# Nanobody mutations at the surface of a staphylococcal transcription regulator

The target is a transcription regulator from Staphylococcaceae.

Target sequence: MISFGQMTRVEIEKYIAETREKMRKAEMMGIENEYRVLERQALIAECYLVDLSQIEKGKIYKVISNEDLFFKVDYLKGVFAWGFFIGGDHHEEAIPVSMLQLNKRKK

Starting nanobody (VHH), numbered sequentially along the chain: EVQLVESGGGVVQPGGSLRLSCAASGFTIGGLDMAWYRQAAGIERELIASISIVGNTYYVDSVKGRFTISRDNSENTMYLQMNSLRAEDTGLYYCARIDWFSGLPLYWGQGTLVTVSS

Folding the sequences together gives this model.
């Protein structure tokens, strides 16, 4: 299990870049189970680059996806935003903060 | 509370088609990775197709070009379109929700049976 919380920003950025290169190779070679695993790992790693202070309790954010999804944040726990999807059944759910479309990413 | 219900299975001749549905409740289907697994008699469940939160799809070689995974967030439903069915496609088909932390399929439906026979 990779522990991103113990890595420096430079180490995380390098991990993400390497992971995305592996994703491109997996996609080209048709090794698509590996692609799925790598994609999840990159999304989690990206959370550790997000400035959590830019995420406001009670606000609605667009989810980074191919579809129009919106998520209202109730609170943060670790690198996950807890809340609910707009238009859903109002069950509390968690998504990684890297999936929230923010105005600016912290360097 | 989290519930996945598969439907659309049945008996079909080789070369035929079926469309499986996976209706989800208790969570938003587009908010995480989802997958289809199948289980033939005496064999463990095997991943056959998946769709990521960003919409990227994956297929094992044995179904690539014949099966299409998709989802409809407005109906909170995932689909598997199966064309050019073969005898080896016979099995119990499950939809699964992939856990964020582990990357494992920790939530399953009850399965829908597909039988391909001449």
């Amino acid at each position: 299990m990779i522990s991103f919380g113990q890595m420096t920003r430079v180490e995380i950025e390098k991990y993400i870049a390497e992971t995305r290169e592996k994703m491109r190779k997996a996609e080209m070679m048709g090794i698509e189970n590996e692609y799925r695993v790598l994609e999840r790992q990159a999304l989690i790693a990206e959370c550790y680059l997000v400035d959590l202070s830019q995420i406001e309790k009670g606000k609605i954010y667009k989810v980074i996806s191919n579809e129009d999804l919106f998520f209202k944040v109730d609170y943060l726990k670790g690198v996950f935003a807890w809340g609910f999807f707009i238009g859903g059944d109002h069950h509390e759910e968690a998504i990684p903060v890297s999936m929230l479309q923010l105005n600016k990413r912290k360097k | 509370e989290v519930q996945l219900v598969e439907s659309g299975g049945g008996v079909v001749q080789p070369g035929g088609s079926l469309r499986l549905s996976c209706a989800a409740s208790g969570f938003t289907i587009g908010g995480l990775d989802m997958a289809w697994y199948r289980q033939a008699a005496g064999i463990e469940r095997e991943l056959i197709a998946s769709i990521s939160i960003v919409g990227n799809t994956y297929y094992v070689d044995s179904v690539k070009g014949r099966f299409t995974i998709s989802r409809d967030n407005s109906e909170n439903t995932m689909y598997l379109q199966m064309n050019s069915l073969r005898a080896e496609d016979t099995g119990l088909y499950y939809c699964a929700r992939i856990d964020w932390f582990s990357g494992l399929p920790l939530y399953w439906g009850q399965g829908t049976l597909v039988t391909v026979s001449s």

All structures, and every judgment of how a mutation affects binding, are computed rather than measured.

## D33I and I98N

The first mutant combines D33I in CDR1 with I98N in CDR3. The binder's D33 lies near the like-charged target residue E39, while its I98 only grazes target R36.

Predicted affinity is lower than that of the starting design, which remains the running best. The mutant cannot be placed reliably on the target, so contacts offer no explanation, and the two mutations' effects cannot be separated.

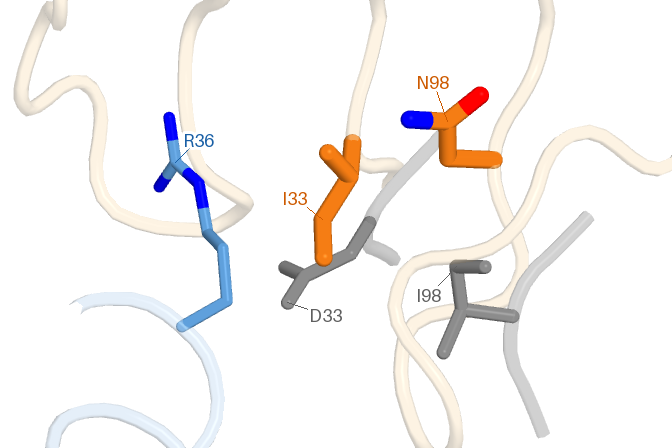
D33I and I98N with target R36, showing old side chains in gray, new ones in orange and the target's residues in blue. Here and below, any dashes link polar atoms that lie close in one sampled model; the text goes by what most predictions agree on, which may be fewer bonds.

## N56S and W100L

This mutant pairs N56S in CDR2 with W100L in CDR3. N56 hydrogen-bonds to target Y35 and E39, and W100 rests against target R40, F80 and P96.

Predicted affinity decreases, and both mutations are dropped. No dependable binding geometry emerges. Shrinking two contacting side chains plausibly removes too much of the interface, though neither can be singled out here.

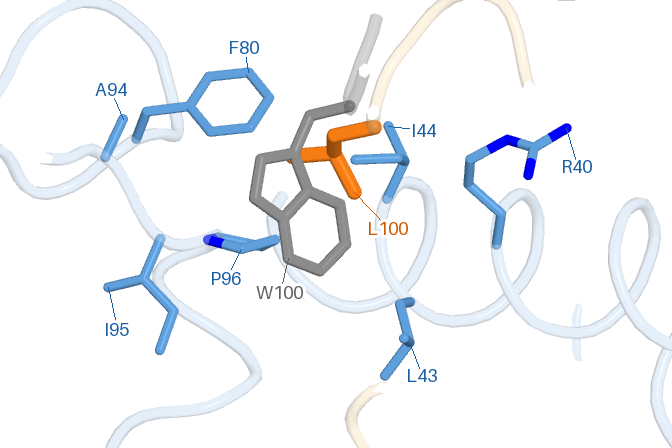
W100L with target residues including R40, F80 and P96.

## Y58F

Y58F removes the hydroxyl from a CDR2 ring that lies against target E32 and N33.

Predicted affinity increases, and the mutant becomes the running best. F58 contacts target G30 and I31 in a loop and E32 and Y35 in the adjoining helix. Without the hydroxyl, the ring probably fits the nonpolar parts of this patch better. The gain comes despite the loss of hydrogen bonds elsewhere, to target E67 and R40.

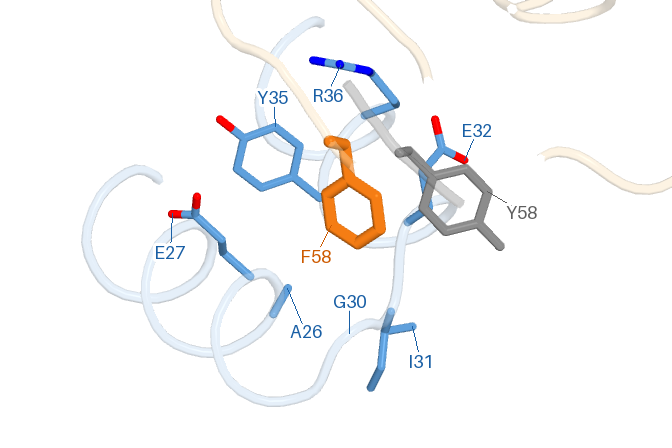
Y58F with target residues including G30, I31, E32 and Y35.

## S52N

In CDR2, S52N replaces a serine that hydrogen-bonds to target E39 with a larger amide.

The mutant has lower predicted affinity, so serine stays. N52 still bonds to E39, but the nanobody shifts, and its G26 and T28 lose contacts with target D89, F85 and E93. The extra bulk seems to be accommodated only by moving the binder.

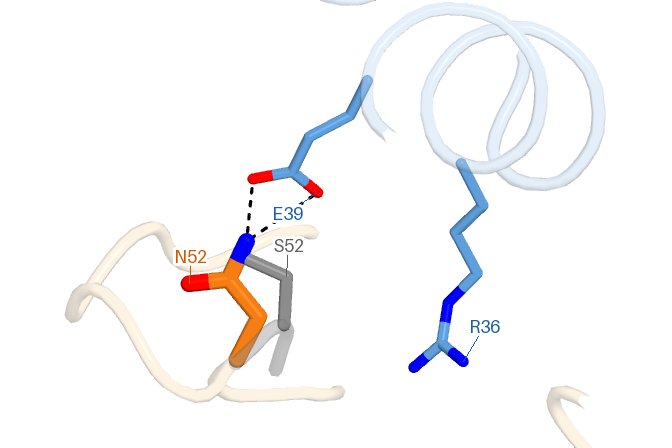
S52N with target R36 and E39.

## I98R

I98R puts a long, positively charged side chain in CDR3, where isoleucine makes no persistent contact with the target.

Predicted affinity is higher, and I98R joins Y58F in the running best. R98 forms a salt bridge with target E32, which apparently outweighs repulsion from the nearby target R36. Elsewhere, the backbone of binder V54 gains hydrogen bonds to target S65 and N66.

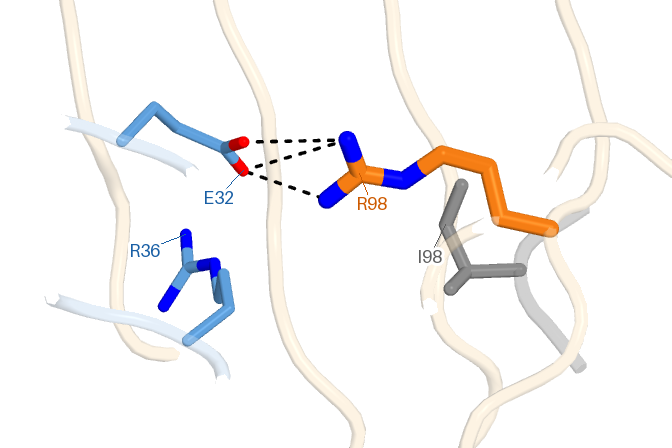
I98R with target E32 and R36.

## W100L

W100L now appears alone. In the running best, W100 covers target R40, L43 and I44 on a helix and F80 and P96 on strands.

Predicted affinity decreases, and tryptophan is retained. L100 keeps the backbone hydrogen bond and packing with R40 but loses the other four partners. Although hydrophobic, leucine is probably too small to span the surface that the indole covers.

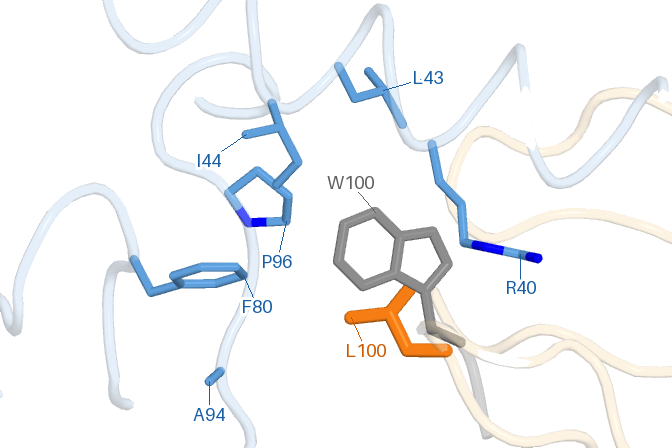
W100L with target R40, L43, I44, F80, A94 and P96.

## T28I

T28I exchanges one branched side chain for another in CDR1, where threonine touches target F85 and G88.

Predicted affinity is essentially unchanged, and the running best keeps T28. Isoleucine preserves both contacts and adds target G87, while binder V54 loses its bond to target S65. The threonine hydroxyl appears to contribute little.

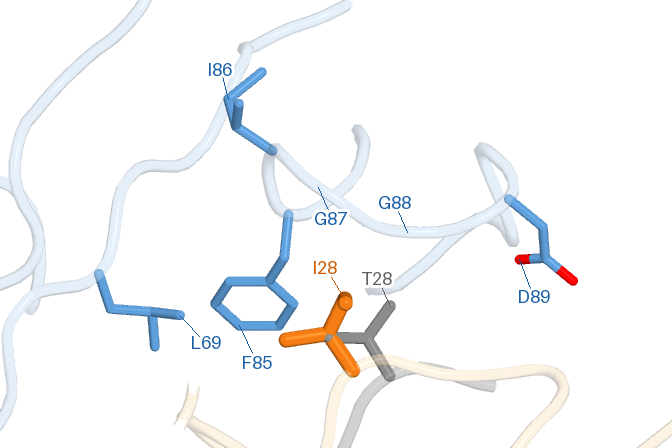
T28I with target residues including F85, G87 and G88.

## F58H

F58H places a smaller, more polar ring where phenylalanine lies across target G30, I31, E32 and Y35.

Predicted affinity is much lower, and F58 stays. Histidine touches target E27, E32 and Y35 but no longer G30 or I31, and binder S50 loses its backbone bond to target R36. The patch seems to favor a nonpolar ring that reaches the loop.

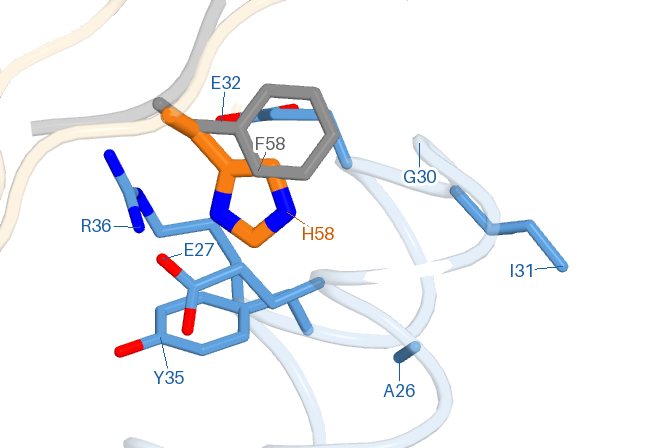
F58H with target residues including E27, G30, I31, E32 and Y35.

## S52Q

S52Q lengthens the CDR2 side chain that, in the running best, sits against target R36 and hydrogen-bonds to E39.

Predicted affinity decreases, and the mutation is set aside. Glutamine bonds instead to target E32 and leans on Y35. The nanobody moves, separating its S50 from target R36 and its I53 from target M99. Both amides thus displace the binder, suggesting that position 52 has room only for a small residue.

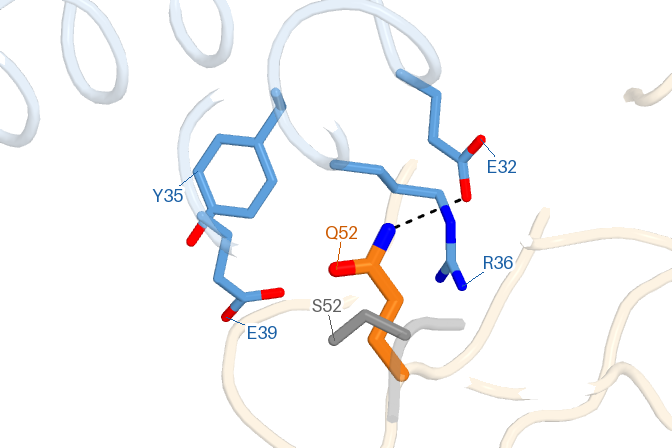
S52Q with target E32, Y35, R36 and E39.

## V54L

V54L adds one carbon and moves the branch point of a CDR2 side chain. Valine nestles against target L43 and M99, with its backbone bonded to target S65 and N66.

Predicted affinity decreases sharply, so valine remains. L54 touches target E39 and L43 but loses M99. The binder is repositioned, and its S50 and S52 lose contacts with target R36. This hydrophobic site probably selects for shape, and leucine fits it poorly.

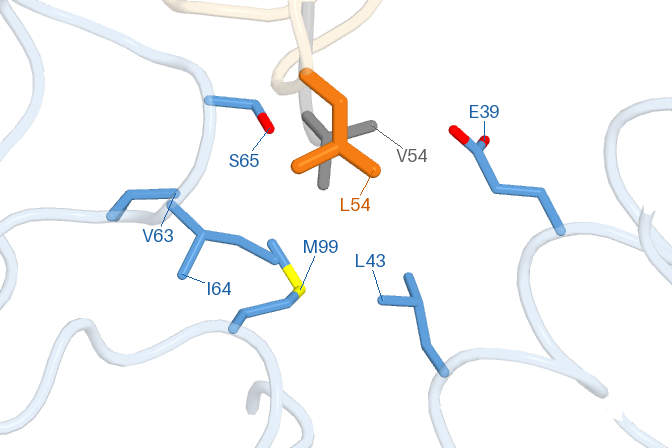
V54L with target residues including E39, L43, S65 and M99.

## R98T

R98T substitutes a short, neutral residue for the CDR3 arginine that pairs with target E32 near R36.

With threonine, predicted affinity is lower, and R98 is kept. T98 has no lasting target contact, and CDR2 loses hydrogen bonds to target S65 and N66. Relief from the like charge of R36 apparently does not repay the lost salt bridge.

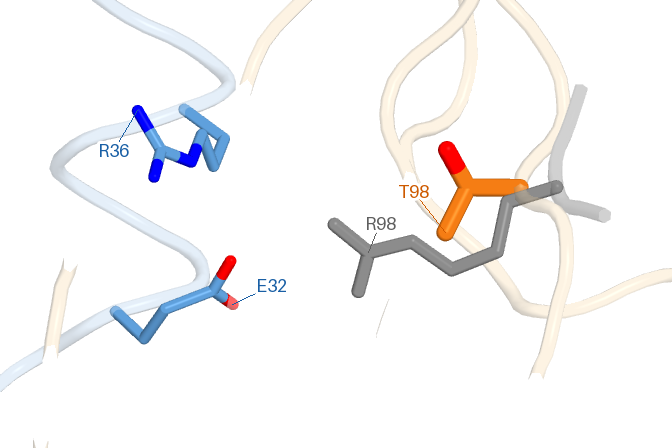
R98T with target E32 and R36.

## N56K

N56K introduces a positive charge into CDR2. The asparagine hydrogen-bonds to target E39 and N66 and, through its backbone, to R36.

Predicted affinity decreases, leaving the running best as it is. Lysine lies along target Y35 and forms a salt bridge with E27, but the asparagine's bonds disappear, as do contacts from binder S50 and S52 to target R36. The new ion pair seems a poor trade for this polar network.

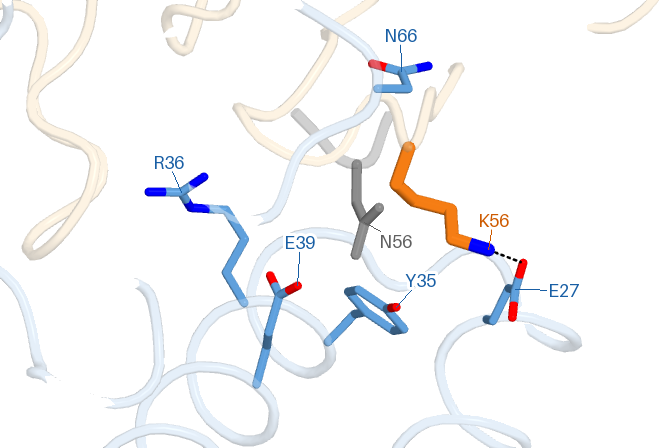
N56K with target E27, Y35, R36, E39 and N66.

## W100Q and G103E

Two CDR3 mutations come together, W100Q and G103E. W100 spans target R40, L43, I44, F80 and P96, whereas G103 merely brushes R40.

The pair gives lower predicted affinity and is not carried forward. Q100 touches target R40 and hydrogen-bonds to the backbone of A94, while E103 rests on target R36. Lost hydrophobic coverage is a likely cause, consistent with W100L, but the share of G103E is unknown.

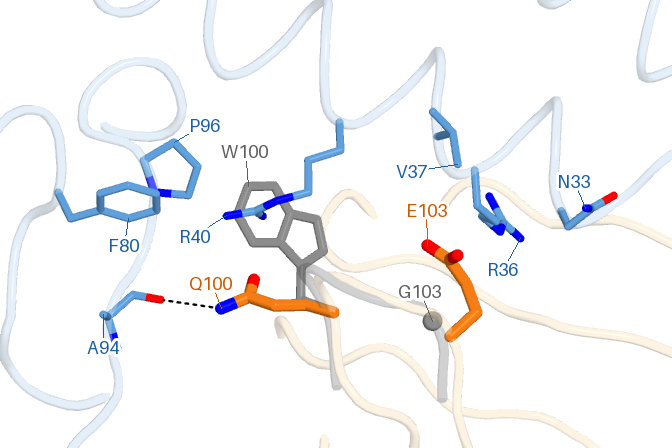
W100Q and G103E with target residues including R36, R40, F80 and A94.

## F58K

F58K replaces the ring on target G30, I31, E32 and Y35 with a flexible, charged chain.

A large decrease in predicted affinity follows, and phenylalanine is retained. K58 forms a salt bridge with target E27 and touches E32, Y35 and R36. Like tyrosine and histidine, it lacks the packing on G30 and I31, which supports the inference that this contact matters.

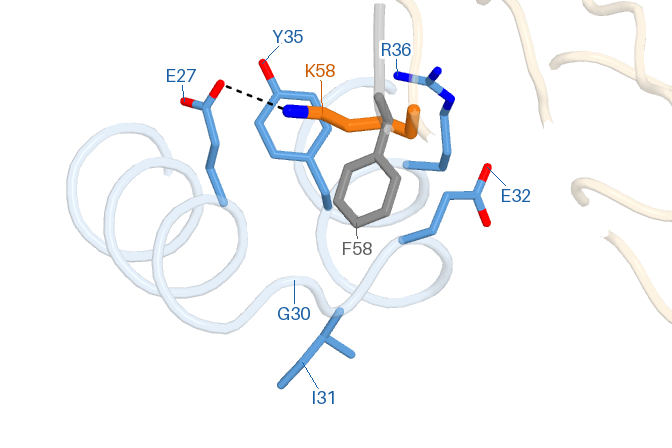
F58K with target E27, G30, I31, E32, Y35 and R36.

## G55T

G55T adds a branched side chain to a CDR2 glycine whose backbone hydrogen-bonds to target N66.

Predicted affinity stays about the same, and the mutation is not adopted. T55 only skims target S65 and N66. Binder V54 and N56 lose their bonds to this loop, while framework residue N73 gains one to target N66, perhaps in compensation.

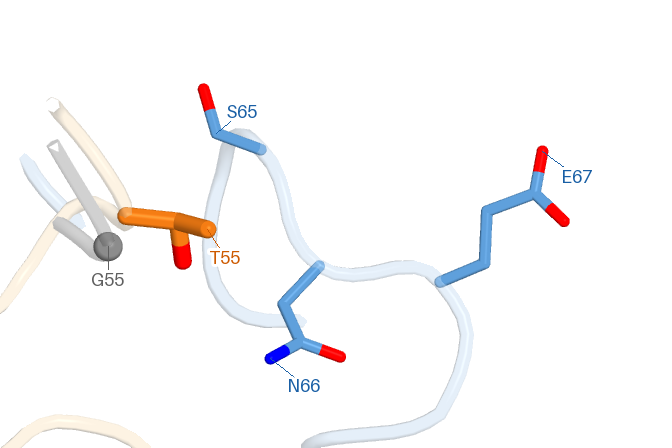
G55T with target S65, N66 and E67.

## L32Y and G55S

This mutant combines L32Y in CDR1 with G55S in CDR2. Binder L32 scarcely reaches target E93, and G55 has its backbone bond to target N66.

Predicted affinity is much higher, and both mutations enter the running best. Y32 lies against target E93 and hydrogen-bonds to it, while S55 bonds to the backbone of target S65. Binder V54 gives up its backbone bonds to that loop, but binder G30 and I53 gain bonds to N66. Each new hydroxyl plausibly helps by reaching a polar partner, although neither mutation is tested alone.

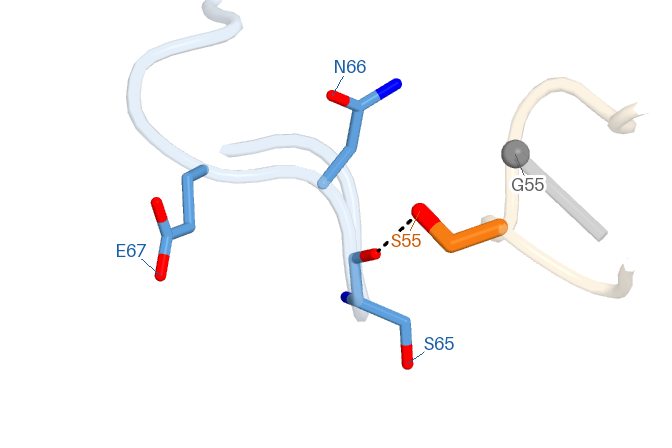
G55S with target S65, N66 and E67.

## R98I

R98I restores the starting isoleucine in CDR3, where arginine still pairs with target E32 close to R36.

Predicted affinity decreases, so arginine stays. I98 again finds no stable partner. Together with I98R and R98T, this suggests that the position needs reach and positive charge, even with Y32 and S55 in the binder.

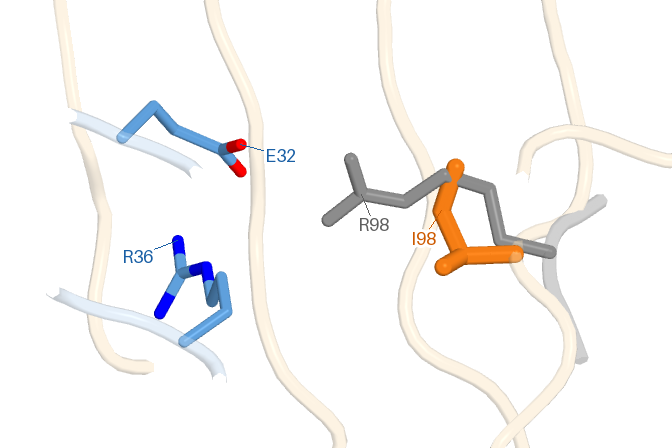
R98I with target E32 and R36.

## The design with L32Y, G55S, Y58F and I98R

The best design of the series carries these four mutations. Its predicted affinity is much higher than that of the start, and its interface is modelled with confidence.

Final sequence: EVQLVESGGGVVQPGGSLRLSCAASGFTIGGYDMAWYRQAAGIERELIASISIVSNTFYVDSVKGRFTISRDNSENTMYLQMNSLRAEDTGLYYCARRDWFSGLPLYWGQGTLVTVSS

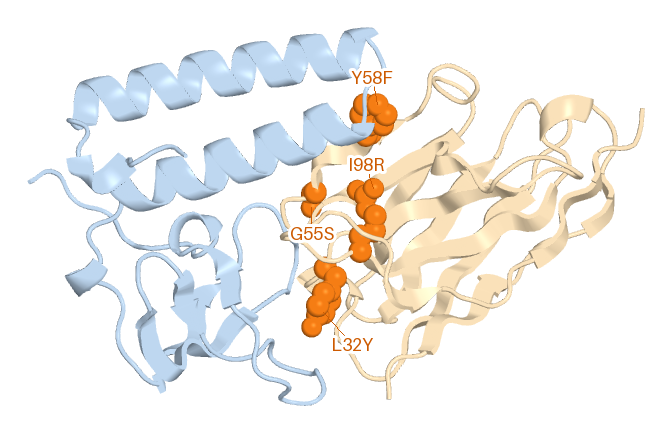
The final complex, with the target in pale blue, the binder in pale orange and side chains that differ from the start as orange spheres.

## What this target wants from a binder

The predictions favor three closely fitted hydrophobic contacts. Binder position 58 prefers phenylalanine against target G30, I31, E32 and Y35. Position 54 prefers a compact valine against target L43, I64 and M99, and position 100 a broad tryptophan across target R40, L43, I44 and P96.

Around these, the favored polar residues are arginine at 98 for target E32, and a small serine at 52 and asparagine at 56 for target E39. Tyrosine at 32 and serine at 55 are favored as a pair, bonding to target E93 and the S65 backbone. Position 28 accepts either threonine or isoleucine.

The mutations most costly to predicted affinity are histidine or lysine at 58 and leucine at 54. Larger residues at 52, smaller ones at 100 and shorter, neutral ones at 98 are also disfavored. A salt bridge to target E27, whether from position 56 or 58, does not make up in these models for the packing and hydrogen bonds it displaces.